# Recognition of a CopC domain by an antibody Fv

A tyrosine on one strand of the target, a CopC domain-containing protein, shared the binding site with loops rich in glycine, alanine and proline. The binder was an antibody Fv.

Target sequence: MRIRSMMMGAAALVAVGTFAVHAQAEGFENIVLSASKDAKETQVTFAPDTAKIFLSADLTDAVASGSKLTVSWISVDSGGVAPANYKIDEVSFEIGKIENHVDSSMTKPDAGWPVGAYQVQIAVDGTMKEAVDFSVK

Starting heavy and light chains: VH: EVKLVESGGGLGQPGGSLRLSCATSGFNLAAVTMNWARQPPGKALEWLGFIKNKQGGDTTEYSASVKGRFTISRDNSQGILYLQMNTLRAEDSATYYCARTGFYPMGYWGQGTSVTVSS VL: DVLMTQTPLSLPVSLGDQASISCRFSQSLLRSDGDTYLEWYLQKSGQSPKLLIYKVSKRESGVPDRFSGSGSGTDFTLKISRVEAEDLGVYYCFQSSHTPYTFGGGTKLEIK

Computed backbone of the complex, before any changes:
């Protein structure tokens, strides 16, 4: 699993709307989930033999310098491979003053990704701010 | 809830055979990698082998100590993992565990079944 | 096969002490995927092993934060910052970076 960050500005929004679904993100925007590193277009479905799945997101000014980010990779429902909402992996790091971007990735288990529903969660100082759903089919 | 229960242990004869079973419930056996491990009395744990999930082609790997003598298989419809132990030796005396690999770690272990191979 | 040495074999402590357990390997556990598959298990007498740490430093759910794992390449350490009575037992490191997978020889954490 790898994490890197790059600074970028954005608006945070409390209210819900179509534009605001990602921007109500309380500190994150331009969230991309992909089988390719540095992809610009997000994927929501992956094959079981996908080598790595990458998460990328821009930080907004709502994420203060010195905040602790935690990225958690969750198996929501794996058809019994793990209990519901099993935390597969997570990583934490502190945001510096010039960081405006976060990357995380998860490597395929040796036997392949279990078919099912997944979620990547981003928490700031212990409070969940984003949840990105994906599936393996 | 996930359960793994080993059975089929007991007394074996040198050169003989035993088949151990691991009854599973609470998950889809076809979707996981399953491992066997053992622990001789008073000694360290030893990994014996795995069988990959159906997506992984049901391929098996074995430790050098049992390769060619032991075979891992499973019946996905019944939810049972097997360890066929042939050409038994005294050093095969141990508690045998099945363990499930979900994503990376062996996070679920059975309680074990004891095998004694007497001379 | 990957050869390994786990030390010490016996680690007598007083409650509240820090404990440190080492595993060293004949070859790097870093895989080409960029991850290292090194785990720590605790086995109490008469019980099955319980996973504590995976991928070197990641605590399994329900494992107290007094347990920490570290290391890279061939050299890895489990630390317990303040030993409690429930921590007593035999600790094993385990590698699954290379088949065949291997357990360390164990470290018995016991009261002085």

Numbering ran sequentially along each chain, not by an antibody scheme. No binding was measured; all structures and outcomes were computed. Each candidate was built from the best design so far, the working design, and compared with it.

## 1. Heavy G102M, light D33Q and K55N

Heavy G102 grazed target V81. Light D33 met target K52 and T107, and light K55 formed a salt bridge with target D89. Predicted binding moved neither up nor down, and the mutations were dropped. Heavy M102 reached target A82 and Y86 and light Q33 kept the old contacts, but the salt bridge vanished. Gain and loss may have cancelled.

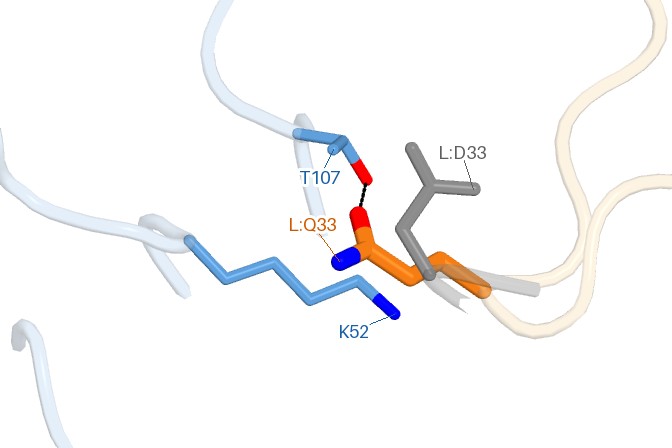
Light D33Q by target K52 and T107, with the old side chain gray, the new orange and the target blue. Only one of the repeated predictions is pictured each time, with dashes for its possible hydrogen bonds; the description keeps to bonds found in a majority of the models.

## 2. Heavy A31Y and P105I, light K58R

Heavy A31 and P105 brushed target V81 and Y86, respectively, while light K58 paired with target D89 and bonded to the E90 backbone. The candidate was expected to bind less tightly and was set aside. Its placement was too uncertain to reveal a cause.

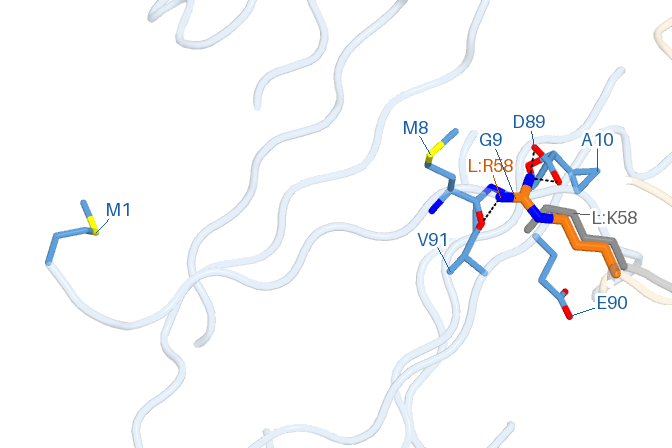
Light K58R, with target residues including D89, E90 and V91.

## 3. Heavy N53Y and R100I, light D33W

Heavy N53 hydrogen-bonded to the backbone of target A111, and heavy R100 to that of G80 and V81. Light D33 lay against target K52 and T107. The modelled candidate held on far more loosely and was discarded. No reliable complex emerged, though crowding by two new aromatic rings was conceivable.

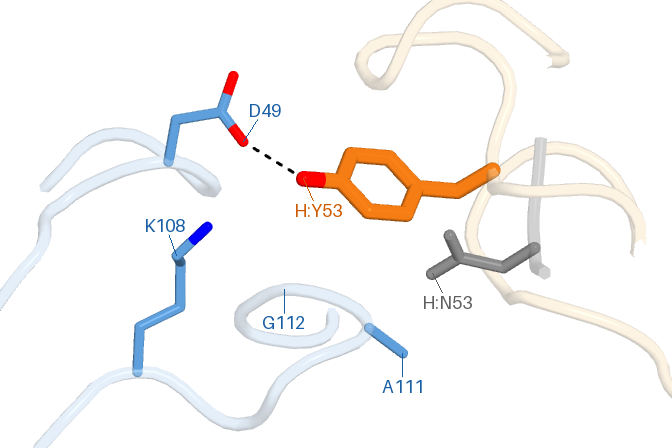
Heavy N53Y near target K108, A111 and G112.

## 4. Heavy K52L and G102I

Heavy K52 and G102 only skimmed target D110 and V81, respectively. These mutations would probably have left binding about the same, and they were not kept. Heavy L52 met target A111 and heavy I102 met V81 and A82, but heavy V32 and R100 lost contacts around V81, perhaps offsetting the gains.

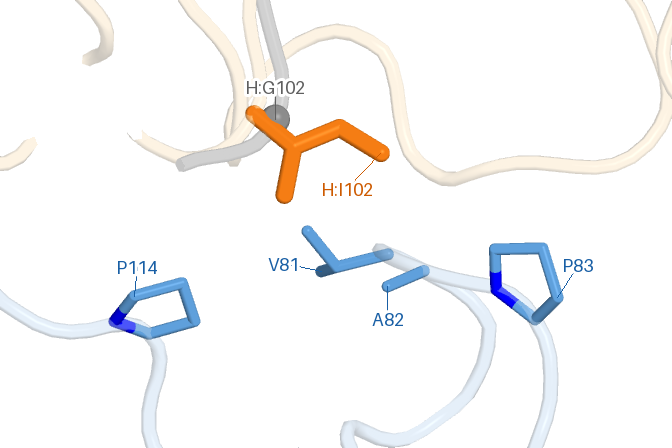
Heavy G102I beside target V81, A82, P83 and P114.

## 5. Light D33G, D35M and Y54S

Light D33 rested on target T107, which light D35 grazed, and light Y54 bonded to the backbone of target I88. Modelling suggested a large loss of affinity, so the working design stood. The docking was unreliable; shrinking two contacting side chains may have removed needed support.

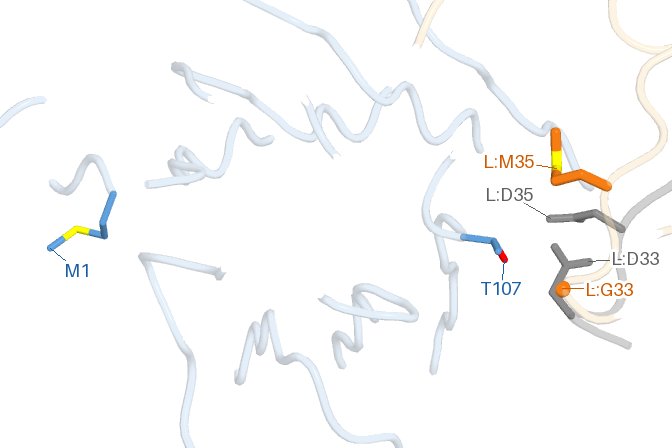
Light D33G and D35M with target M1 and T107.

## 6. Heavy Q55N and R100G

Heavy Q55 leaned on target P48, and heavy R100 bonded to the G80–V81 backbone. Predicted binding fell steeply, and neither mutation was kept. The complex could not be placed with confidence, but the shorter residues plausibly fell short of their loops.

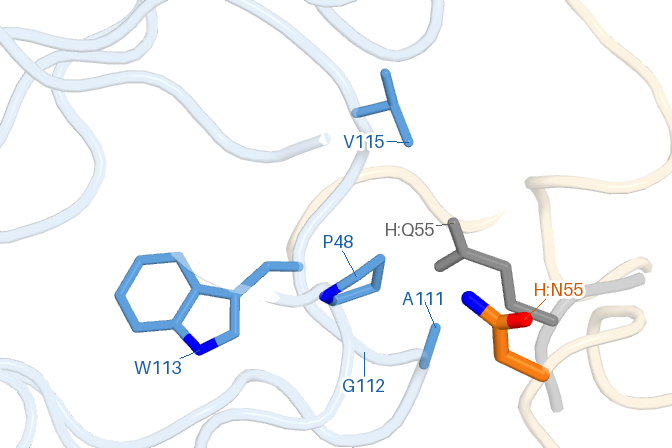
Heavy Q55N near target P48, A111, G112 and W113.

## 7. Heavy F27V and A31D

Heavy F27 lay against target G80, and heavy A31 brushed V81. The candidate was expected to bind much more tightly and became the working design. Heavy V27 touched both target residues, heavy V2 joined it at G80, and heavy D31 stayed peripheral. The smaller valine may have let the loop settle closer, though neither mutation was tried alone.

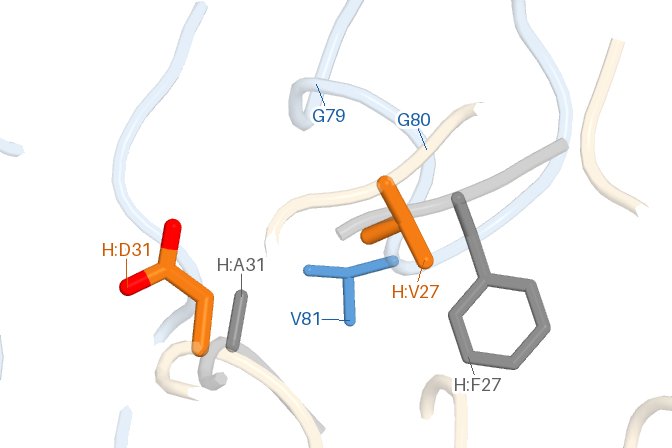
Heavy F27V and A31D by target G79, G80 and V81.

## 8. Heavy V27P and Y104L, light K55L

Heavy V27 touched target G80 and V81, heavy Y104 bonded to the I88 backbone, and light K55 paired with D89. In the model, the candidate held on far more loosely, and it was dropped. No dependable structure resulted. Leucines could supply neither side-chain hydrogen bond nor salt bridge, a possible cause.

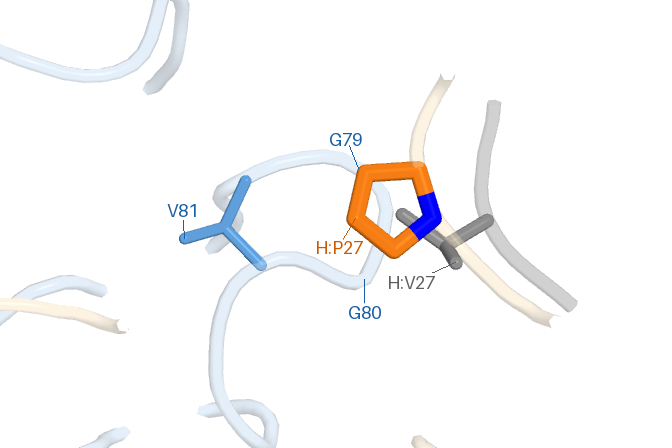
Heavy V27P by target G79, G80 and V81.

## 9. Heavy Q55I, R100Y and F103M

Heavy Q55 and R100 bonded to the target backbone at P48 and G80–V81, respectively. Heavy F103 nestled among target S75, A82, Y86, I88, P109, P114 and Y118. Binding would probably have been severely compromised, so the working design stayed. The arrangement was uncertain, but losing a ring from this largely nonpolar pocket was a likely contributor.

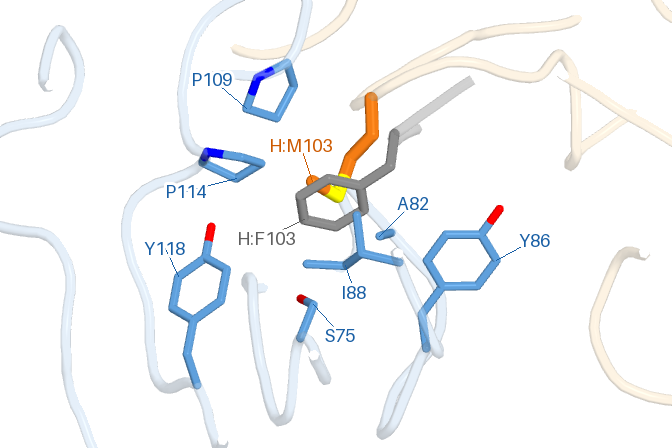
Heavy F103M amid target Y86, I88, P109, P114 and Y118.

## 10. Heavy Q55R and G102Y, light K58R

Heavy Q55 met target P48, heavy G102 skimmed V81, and light K58 engaged D89 and E90. Modelling suggested a gain in affinity, and all three mutations were carried forward. Heavy Y102 spread over target A82, P83 and Y86, while both arginines kept their predecessors' partners. The added ring surface may have helped, although its share was not isolated.

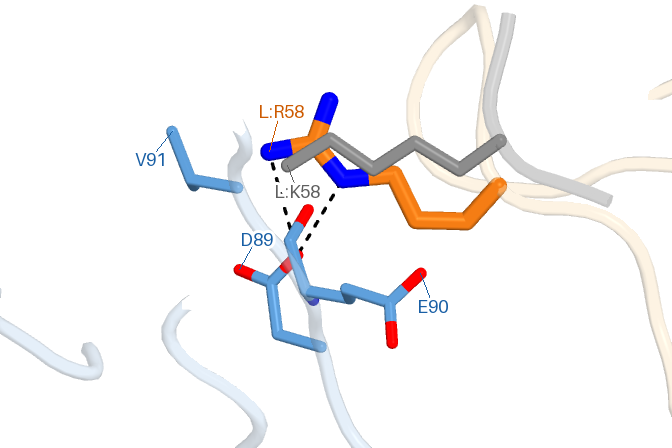
Light K58R beside target D89, E90 and V91.

## 11. Heavy Y102D, light D35N

Heavy Y102 covered target A82, P83 and Y86, and light D35 hydrogen-bonded to T107. Predicted binding moved downward, and the pair was dropped. Heavy D102 merely grazed target A111, and light N35 lost the bond. A carboxylate probably suited the nonpolar patch poorly.

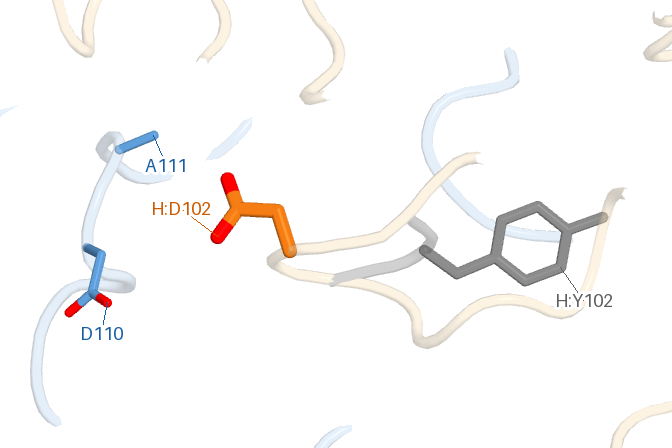
Heavy Y102D near target D110 and A111, with the old binder laid onto the new pose.

## 12. Heavy G26L, R55K and Y102F

Heavy G26 brushed target G80, heavy R55 rested on P48, and heavy Y102 covered A82, P83 and Y86. The candidate was expected to bind much less tightly and was discarded. Heavy F102 kept the ring's contacts and added target V81, but heavy K55 drew back from P48 and heavy V27 left G80. These shifts did not readily explain so large a drop.

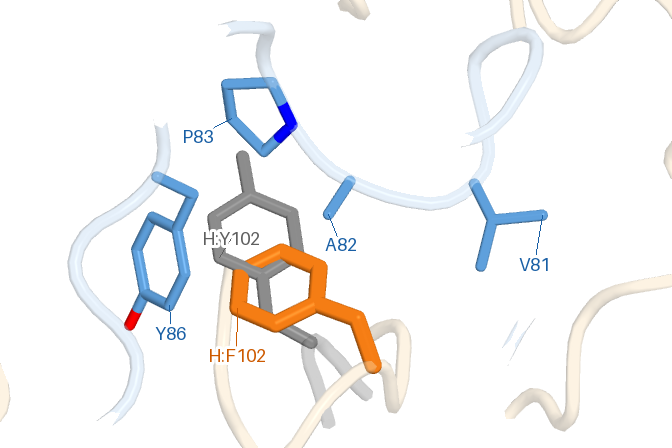
Heavy Y102F against target V81, A82, P83 and Y86.

## 13. Heavy R100W, Y102L and Y104I

Heavy R100 bonded to target G80 and V81, heavy Y102 lay over A82, P83 and Y86, and heavy Y104 met I88, T107 and P109. The predicted hold was far looser, and nothing was kept. Heavy W100 touched target A82, heavy L102 shifted to V81, A82 and P114, and heavy I104 made only glancing contact. Aliphatic residues apparently replaced the tyrosines poorly.

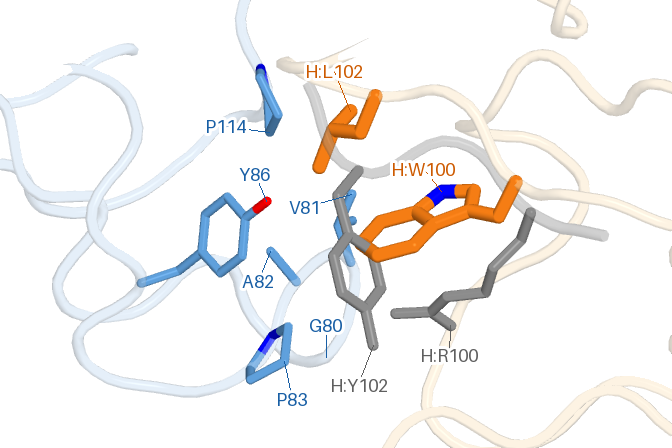
Heavy Y102L and R100W near target G80, V81, A82 and Y86.

## 14. Heavy T33H, N53P and R100M

Heavy T33 grazed target A111, while heavy N53 and R100 bonded to the backbone at A111 and G80–V81, respectively. Binding would probably have been improved, and this became the working design. Heavy H33 and P53 lay against target A111, heavy M100 met V81, and heavy K52 gained a bond to the D110 backbone. Close fit seemingly outweighed the lost hydrogen bonds. Flexible, unbranched methionine may have fitted where other replacements for arginine had not.

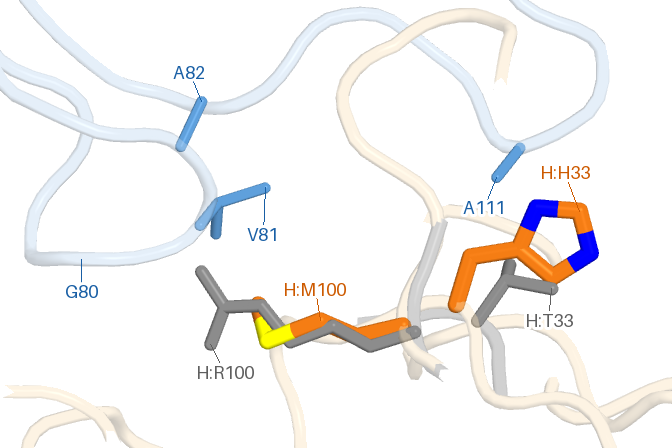
Heavy R100M and T33H with target G80, V81, A82 and A111.

## 15. Heavy F103Y and Y104F, light E60W

Heavy F103 filled its pocket, heavy Y104 bonded to the target T107 backbone, and light E60 bonded to target Y86. Modelling suggested a loss of affinity, so the working design remained. Heavy Y103 gained hydrogen bonds to target S75 and Y118, but the other two bonds disappeared and heavy V27 left G80 and V81. The losses evidently counted for more.

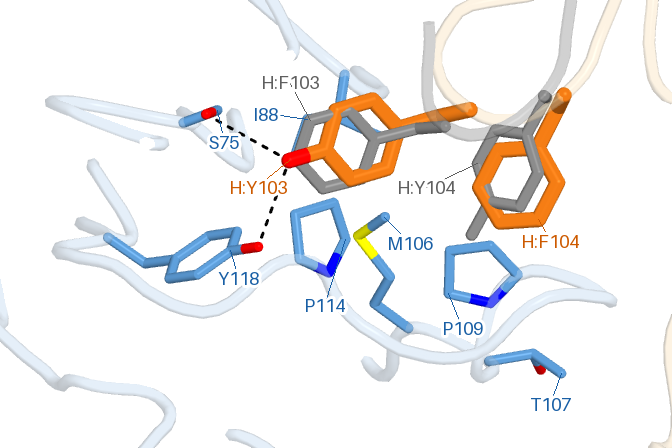
Heavy F103Y and Y104F among target S75, I88, T107, P109 and Y118.

## 16. Light Y54R and R58Y

Light Y54 bonded to the backbone of target K87 and I88, and light R58 paired with D89. Predicted binding held about level, and the mutations were not adopted. Light R54 kept the backbone bonds and added one to target Y86, while light Y58 traded the salt bridge for contact with K87 and E90. The exchanges may have balanced.

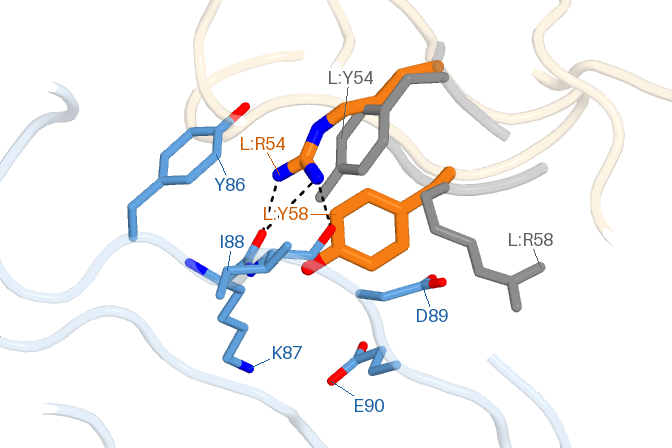
Light Y54R and R58Y along target Y86 to E90.

## What the predictions favored

Candidate 14 was the best overall, predicted with a confident interface to bind far better than the start. It carried heavy F27V, A31D, T33H, N53P, Q55R, R100M and G102Y, with light K58R.

Final sequences: VH: EVKLVESGGGLGQPGGSLRLSCATSGVNLADVHMNWARQPPGKALEWLGFIKPKRGGDTTEYSASVKGRFTISRDNSQGILYLQMNTLRAEDSATYYCAMTYFYPMGYWGQGTSVTVSS VL: DVLMTQTPLSLPVSLGDQASISCRFSQSLLRSDGDTYLEWYLQKSGQSPKLLIYKVSRRESGVPDRFSGSGSGTDFTLKISRVEAEDLGVYYCFQSSHTPYTFGGGTKLEIK

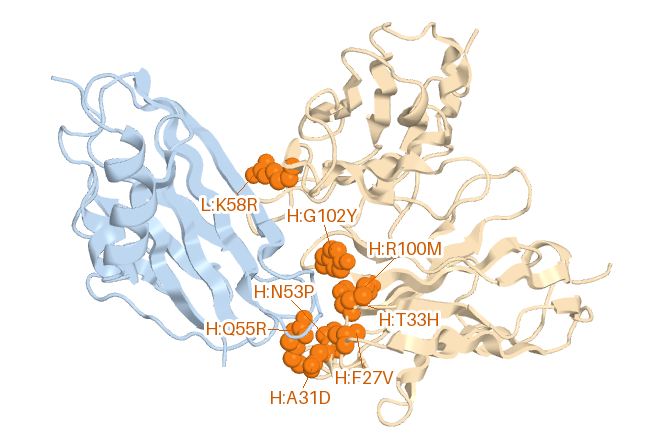
The final complex, with the target pale blue, the binder pale orange and changed side chains as orange spheres.

The predictions favored an aromatic core: heavy F103 in the pocket around target Y86 and I88, heavy Y102 over A82 and P83, and heavy Y104 beside T107 and P109. Compact heavy V27 and flexible M100 suited the target's G80–V81 loop. Heavy H33 and P53 fitted against target A111, with the long heavy R55 reaching the nearby backbone.

At the rim, the best design placed positive residues opposite target acids, light K55 and R58 at D89 and light R31 at D110. It also kept hydrogen bonds from light Y54 to the target's K87–I88 backbone and from light E60 to Y86.

Because mutations came in groups, the cautions were tentative. The predictions disfavored non-aromatic residues at heavy 103 and 104, aspartate at heavy 102, and glycine, isoleucine or large rings at heavy 100.